The surface this binder covers is a mostly helical patch on a STAS/SEC14 domain-containing protein from Pontibacter. Two helical stretches lay out a strip of hydrophobic side chains, with polar residues and exposed backbone along its edges.

The target sequence is: MKKELRNCDDEVYFTVETDAQNGWIRGCWYGIVPIEQIKSASLLYVDCLQRSPYTKILSDIRYLKSSFLDANDWLERVCLAPAVQAGLTSFAYLIPEDFTDKLAVEDFCRRAQGSFRVHIYDNEDDAVEWLKGCK

The starting design, a 90-residue minibinder, is: SEEEEELFEELEEAGKDVPDEYLMALLLFKNFLRIKGDKSERAIRRRKAGRKALEKILEKEGEKNPKFGKALERIIEEIEEDEEAVEAQQ

Folding the sequences together gives this model.
Amino acid sequence: MKKELRNCDDEVYFTVETDAQNGWIRGCWYGIVPIEQIKSASLLYVDCLQRSPYTKILSDIRYLKSSFLDANDWLERVCLAPAVQAGLTSFAYLIPEDFTDKLAVEDFCRRAQGSFRVHIYDNEDDAVEWLKGCK
Amino acid sequence: SEEEEELFEELEEAGKDVPDEYLMALLLFKNFLRIKGDKSERAIRRRKAGRKALEKILEKEGEKNPKFGKALERIIEEIEEDEEAVEAQQ
């Protein structure tokens, strides 16, 4: 399964696909993404969890050029319980080395406490290794 | 089914004033329908998690929004009936 979301200029801002070899869902974010598009992409994450047996997400925000801090309240209120119900247990952020949106990621981690584990990596190999070790 | 479609319609109508809570309840109910009748341990845990999440929404919003609360109660009852039916087959 692979899906993509496009903005009004027909540019891809989010892709989601199942990684059957590793046994998780991979999401990738691109560019400046307004809050309504963050909501749409997050609902697509939940849909993908619901349609697959996987319990792990690798969320690649290396190419995201905007903050998602203002979306986190909505994500917590609308998406976290359905994601847990759909089986989410382990969520890895893959961030760029020059990452500047630490507040958004830290805020998301705080809101997800008690629901699923959230870890943050600045290289893909470490994120992959952590997800492979999750049960 | 016609009963499931009636619940979707009731939830949508009752949730007009609480769009975020409506959307969360909708997601939980859709997932329940995917796993209805499923006897696996995974489905049992997911069904229970969904029921508890809906109960939290009901506790928070049911008195403020009585029609929405009633729609949530009907969905929770459907989940409880499915839990009982699955246990009876175990």

The binder's second helix lies across the target's Leu43, Trp74, Val78 and Pro82, while its third reaches the target's Gln85 and the loop around Ser52. Every structure and outcome here is a computed prediction, with no binding measurements behind it. Each variant is built on the baseline, the best design so far, and compared with it.

We begin with binder Asp20 to Phe. The aspartate hydrogen-bonds to the target's Trp74, forms a salt bridge with Arg77 and rests against Val78. Checked in silico, this looks like a large downgrade. The variant has no reliable docked position, probably because phenylalanine can supply neither polar interaction.

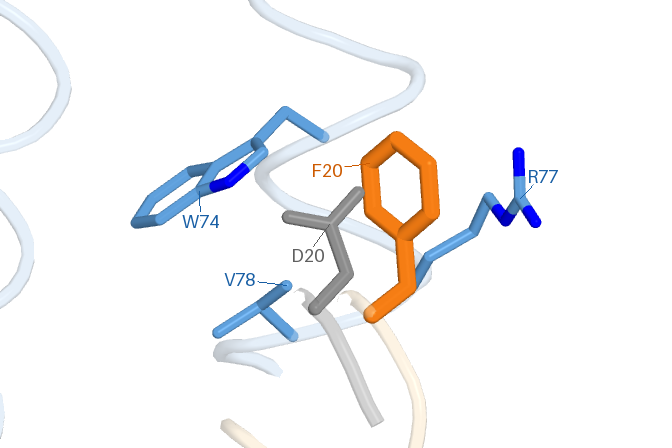
Asp20 to Phe near target Trp74, Arg77 and Val78, with the old side chain gray, the new one orange and target residues blue. Throughout, dashed lines are the polar contacts of just the one model drawn; only those that persist from model to model count as bonds in the text.

Binder Ala53 to Arg enlarges a residue that just grazes the target's Ala81. Predicted affinity comes out far behind the baseline. Again the binder finds no convincing placement, so no contacts are available to explain why.

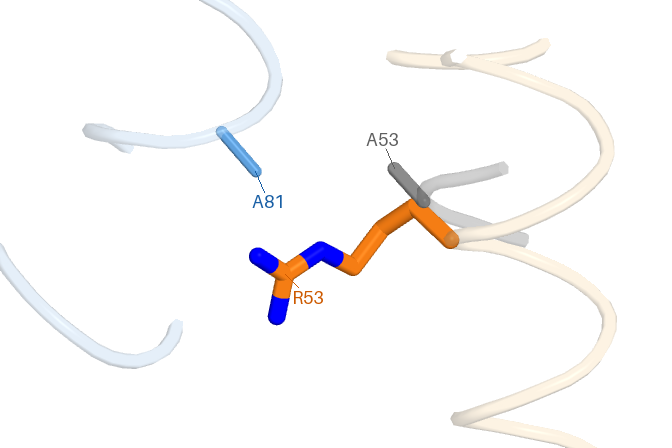
Ala53 to Arg beside target Ala81.

Binder Met24 to Ala shortens a second-helix side chain that lies against the target's Val78 and Pro82. The computed call on binding is strongly favorable. Alanine keeps the Val78 contact and gives up Pro82, while binder Asp20 settles against target Arg77. Methionine may have been too bulky to let the helix sit comfortably. This becomes the baseline.

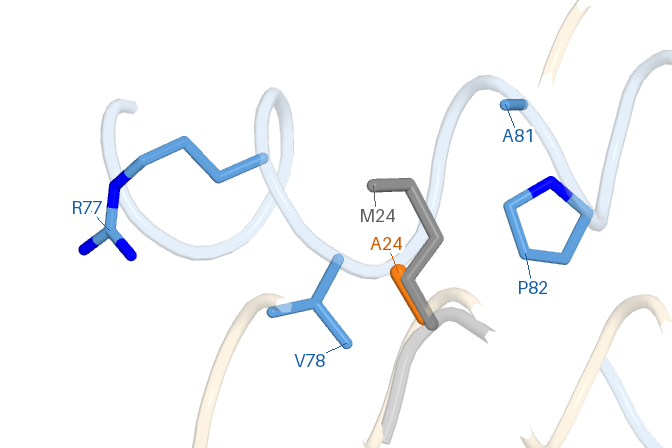
Met24 to Ala among target Arg77, Val78, Ala81 and Pro82.

Binder Arg46 to Gln changes a third-helix residue that touches the target's Gln85 and Ala86 and hydrogen-bonds to the Ala86 backbone. Should this edit be made, recognition of the target is predicted to improve. Glutamine retains that bond, and binder Arg42 makes one to the backbone of target Ser52. A shorter, neutral donor seems to suffice, and may ease repulsion among the nearby arginines. The edit is carried forward.

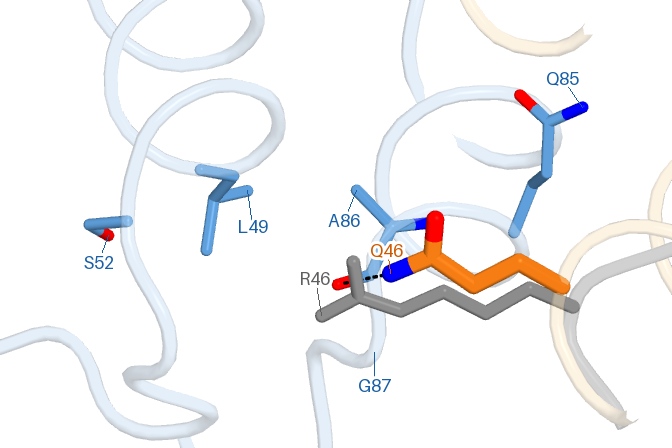
Arg46 to Gln with target Leu49, Ser52, Gln85, Ala86 and Gly87.

The next variant combines binder Glu21 to Val and Leu27 to Gln. Glu21 forms a salt bridge with the target's Arg77, while Leu27 contacts Leu43 and Pro82 and bonds through its backbone to Gln50. In the model, the pair appears highly detrimental to binding. Val21 has no lasting contact, and Gln27 keeps the leucine's partners but puts a polar amide among hydrophobic groups. Either change could be responsible.

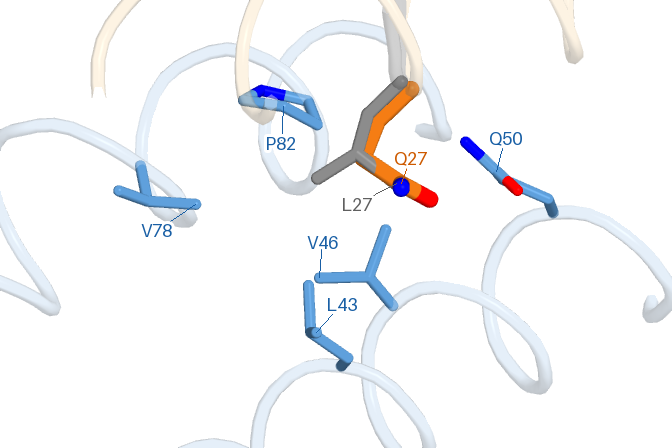
Leu27 to Gln amid target Leu43, Val46, Gln50, Val78 and Pro82.

Binder Ala53 to Arg returns on the updated baseline, where the alanine still only brushes target Ala81. In silico, it looks like a major downgrade. This time the arginine lies against Ala81, and binder Arg42 gains contact with target Pro53. Those gains don't explain the result, though a long, charged side chain may be awkward beside this nonpolar spot.

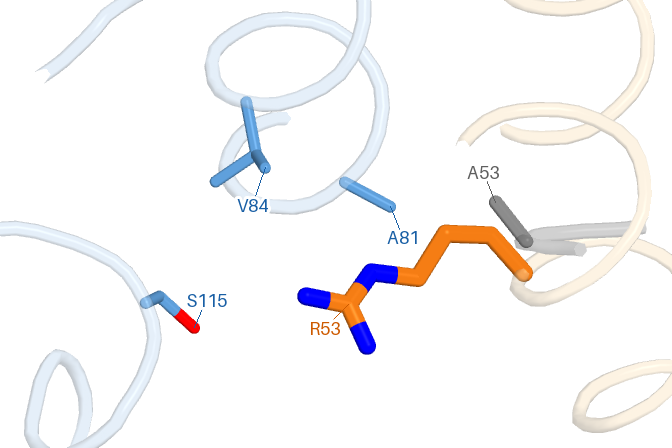
Ala53 to Arg near target Ala81, Val84 and Ser115.

Binder Arg34 to Gly comes paired with Gln46 to Trp. The old side chains hydrogen-bond to the target's backbone, at Gln50 and Ala86 respectively. Modelled affinity falls far behind the baseline. Gly34 loses touch with the target, while Trp46 spreads over Gln50, Gln85 and Ala86 and still makes backbone bonds. Glycine may weaken the helix or tryptophan may crowd the site, but the two effects can't be separated.

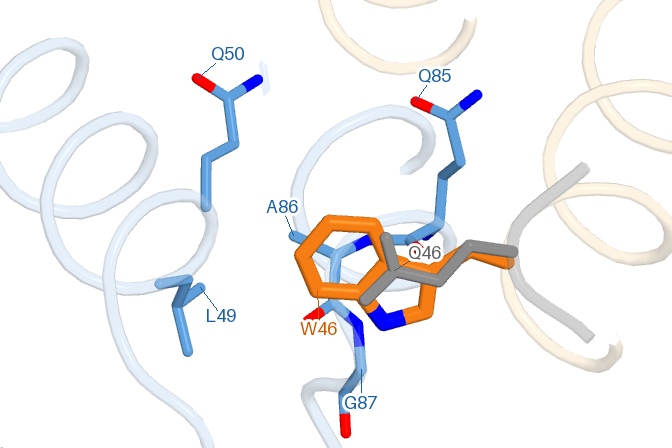
Gln46 to Trp with target Leu49, Gln50, Gln85, Ala86 and Gly87.

Binder Glu80 to Lys reverses a charge on the fourth helix, at a position with no persistent target contact. The predicted effect on binding is neutral. Lysine makes no lasting contact either, as suits a position away from the interface, and the baseline stays.

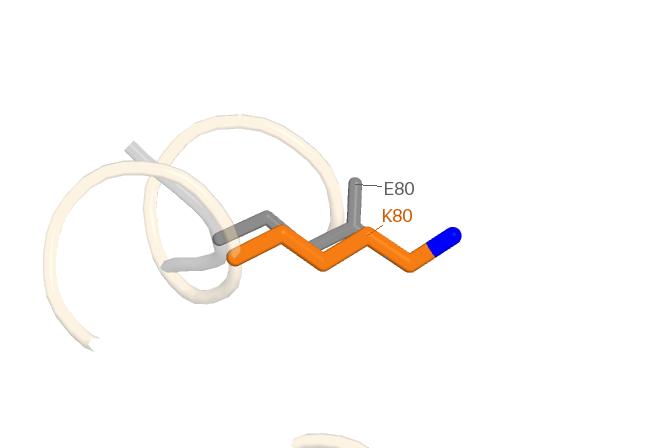
Glu80 to Lys, with no target residue close enough to draw.

Binder Arg34 to Glu is another charge reversal, here at a residue bonded to the backbone of target Gln50. With this edit, recognition is expected to continue much as before. Glutamate drops the bond and finds no regular partner, which suggests the arginine contributes little overall. The baseline keeps Arg34.

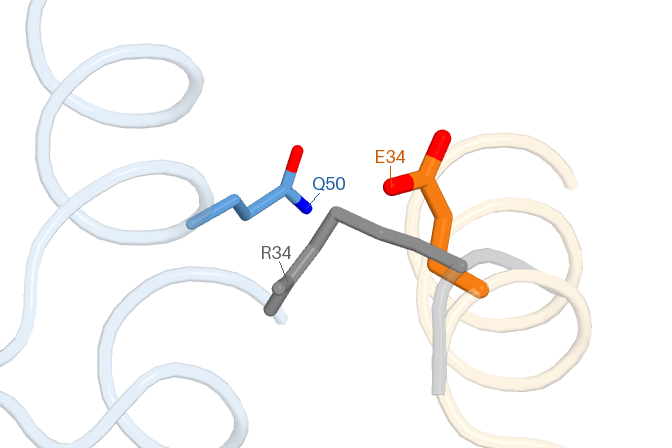
Arg34 to Glu beside target Gln50.

Binder Ala14 to Gly and Ala49 to Val arrive together. Ala14, on the first helix, has no stable target contact, while Ala49 touches the target's Gln85. The combination appears beneficial to predicted binding. Gly14 stays out of contact, Val49 reaches target Val84 as well as Gln85, and binder Arg45 gains a hydrogen bond to the Val84 backbone. Better hydrophobic packing by valine is a plausible cause, although neither edit is tested alone. Both join the baseline.

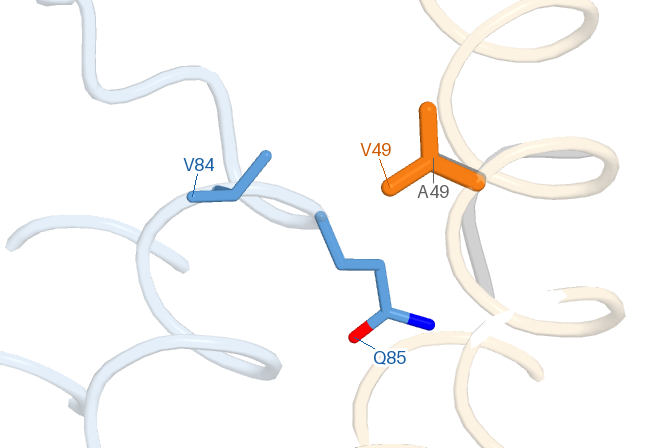
Ala49 to Val next to target Val84 and Gln85.

Binder Gly50 to Ser adds a side chain where the third helix skims the target's Gln85. Checked computationally, it looks like a steep downgrade. Serine hydrogen-bonds to Gln85, but binder Gln46 lets go of target Ala86 and bonds to the Gln85 backbone instead. The added atoms probably disturb a close fit.

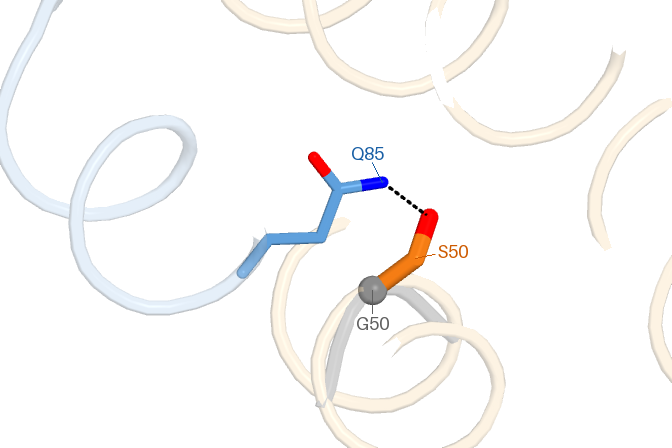
Gly50 to Ser beside target Gln85.

Binder Arg45 to Phe and Gln46 to Leu replace neighbors that hydrogen-bond to the target backbone at Val84 and Ala86. Computed affinity comes out well behind the baseline. Phe45 has no enduring contact, Leu46 touches target Gln85 and Gly87, and binder Arg42 loses its bond to target Ser52. Neither new side chain can donate a hydrogen bond, a likely handicap against exposed backbone, though their shares of the loss are unknown.

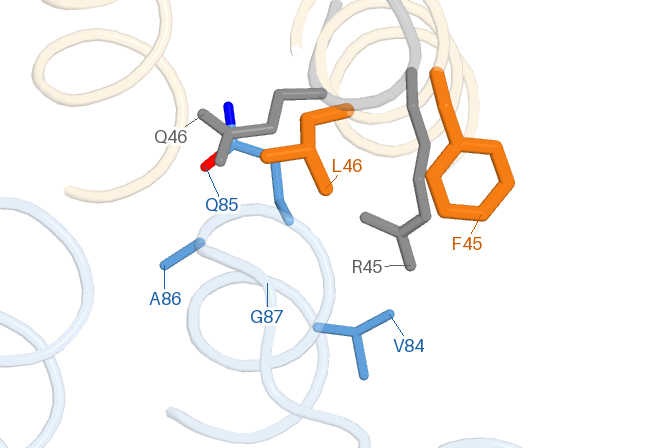
Arg45 to Phe and Gln46 to Leu along target Val84, Gln85, Ala86 and Gly87.

Binder Phe32 to Pro alters a second-helix residue with only a glancing contact to target Gln85. The modelled call is unfavorable. Proline is just as marginal a contact, but the adjacent binder Asn31 loses its hold on Gln85, and binder Leu27 leaves target Leu43. Proline lacks the backbone hydrogen a helix relies on, so it probably distorts this stretch.

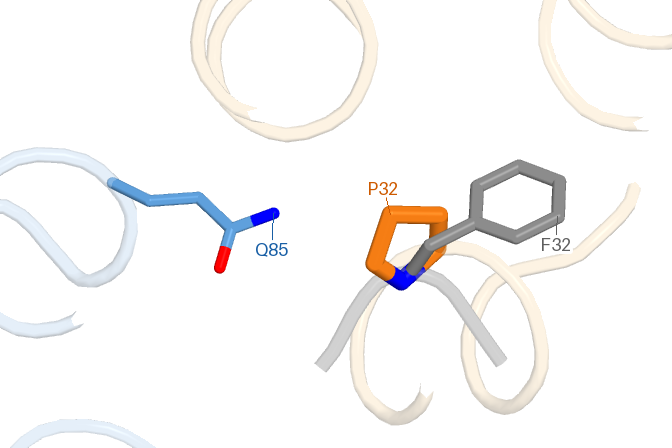
Phe32 to Pro near target Gln85.

Binder Leu23 to Ile is combined with Arg42 to Trp. Leu23 contacts the target's Leu43 and Val78, while Arg42 lies against Pro53 and bonds to the backbone of Ser52 and Ala86. Should both edits be made, recognition is predicted to deteriorate sharply. Ile23 keeps only Val78, Trp42 holds on to nothing, and binder Arg45 loses its bond to target Val84. The cost could come from the lost packing, the lost bonds or both.

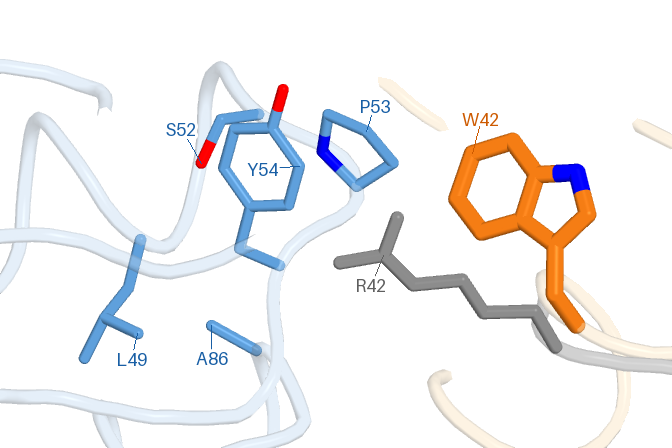
Arg42 to Trp near target Leu49, Ser52, Pro53, Tyr54 and Ala86.

Binder Glu21 to Met and Leu28 to Met make up the next variant. Glu21 now only grazes target Arg77, while Leu28 meets Pro82 and Gln85 and bonds to Gln85 through its backbone. Together they appear inconsequential for predicted binding. Met21 rests against Arg77 and Met28 adds Ala81 to the leucine's contacts, but binder Leu27 slips off target Leu43. Gains and losses may cancel, and neither edit is kept.

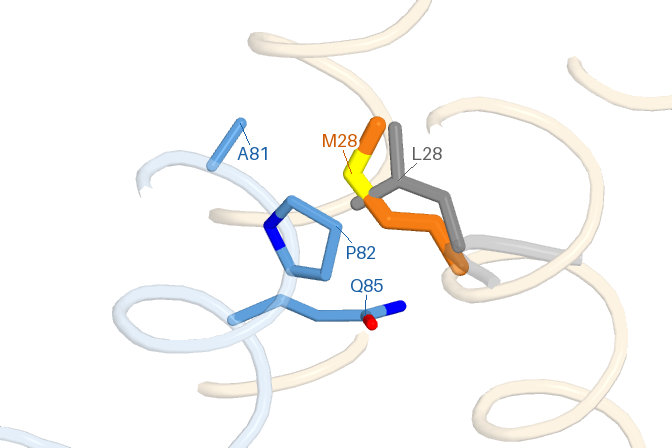
Leu28 to Met with target Ala81, Pro82 and Gln85.

Binder Gly50 to Ala puts a methyl group at the spot that skims target Gln85. In silico, this looks like a downgrade. Alanine presses against Gln85 and, as with serine, binder Gln46 loses target Ala86. Alanine usually stabilizes a helix more than glycine does, so lack of room is the likelier explanation.

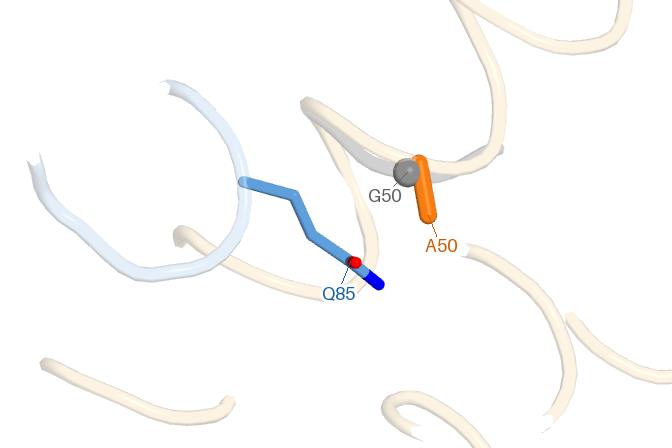
Gly50 to Ala beside target Gln85.

Binder Leu28 to Tyr brings an aromatic ring to the position that meets target Pro82 and Gln85. Predicted affinity comes out far behind the baseline. Tyrosine touches both, but the backbone bond to Gln85 disappears, as do the bonds from binder Arg45 and Gln46 to target Val84 and Ala86. A rigid ring apparently shifts the interface where flexible methionine could fit.

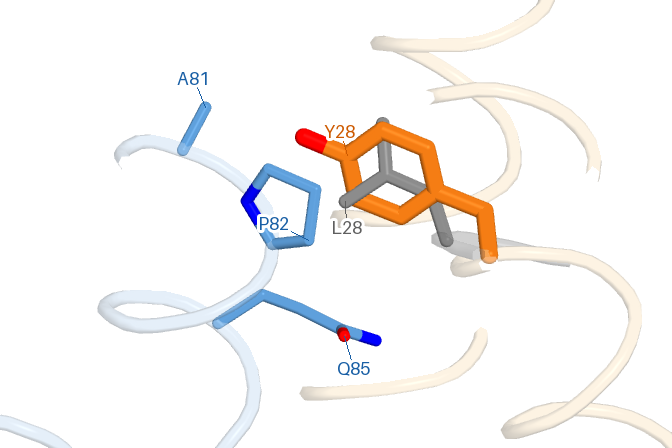
Leu28 to Tyr with target Ala81, Pro82 and Gln85.

The best design overall carries Ala14 to Gly, Met24 to Ala, Arg46 to Gln and Ala49 to Val. It is predicted to bind far better than the start, with a confidently modelled interface.

Its sequence is: SEEEEELFEELEEGGKDVPDEYLAALLLFKNFLRIKGDKSERAIRQRKVGRKALEKILEKEGEKNPKFGKALERIIEEIEEDEEAVEAQQ

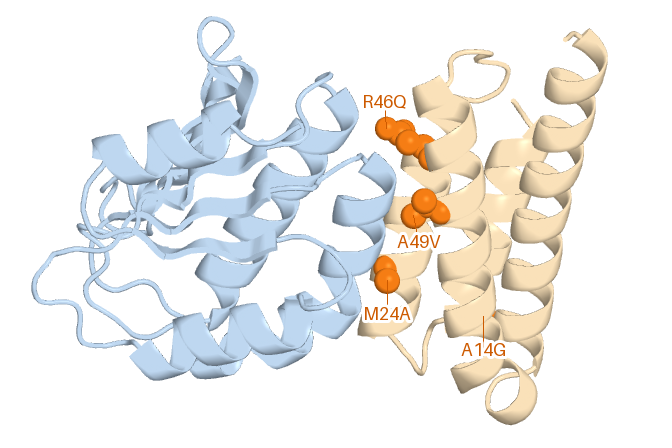
The final complex, with the target pale blue, the binder pale orange and side chains that differ from the start as orange spheres.

For this target, the predictions favor a close fit of modest hydrophobic side chains, bordered by hydrogen bonds. On the binder's second helix, that means Leu23 and Leu27 over target Leu43, a small Ala24 against Val78, and leucine or perhaps methionine at position 28 against Pro82. Binder Asp20 supplies an acidic partner for target Trp74 and Arg77, and binder Asn31 a polar one for target Gln85.

On the third helix, the predictions favor donors at binder positions 42, 45 and 46 to meet the target's backbone, with glutamine preferred to arginine at 46. They also favor glycine at 50 and probably valine at 49. Binder positions 34 and 80 tolerate charge reversal. The things to avoid are aromatic rings at 20 and 28, proline at 32, added bulk at 50 and arginine at 53. Several variants gain contacts and still lose predicted affinity, so a new contact is worth weighing against those it displaces.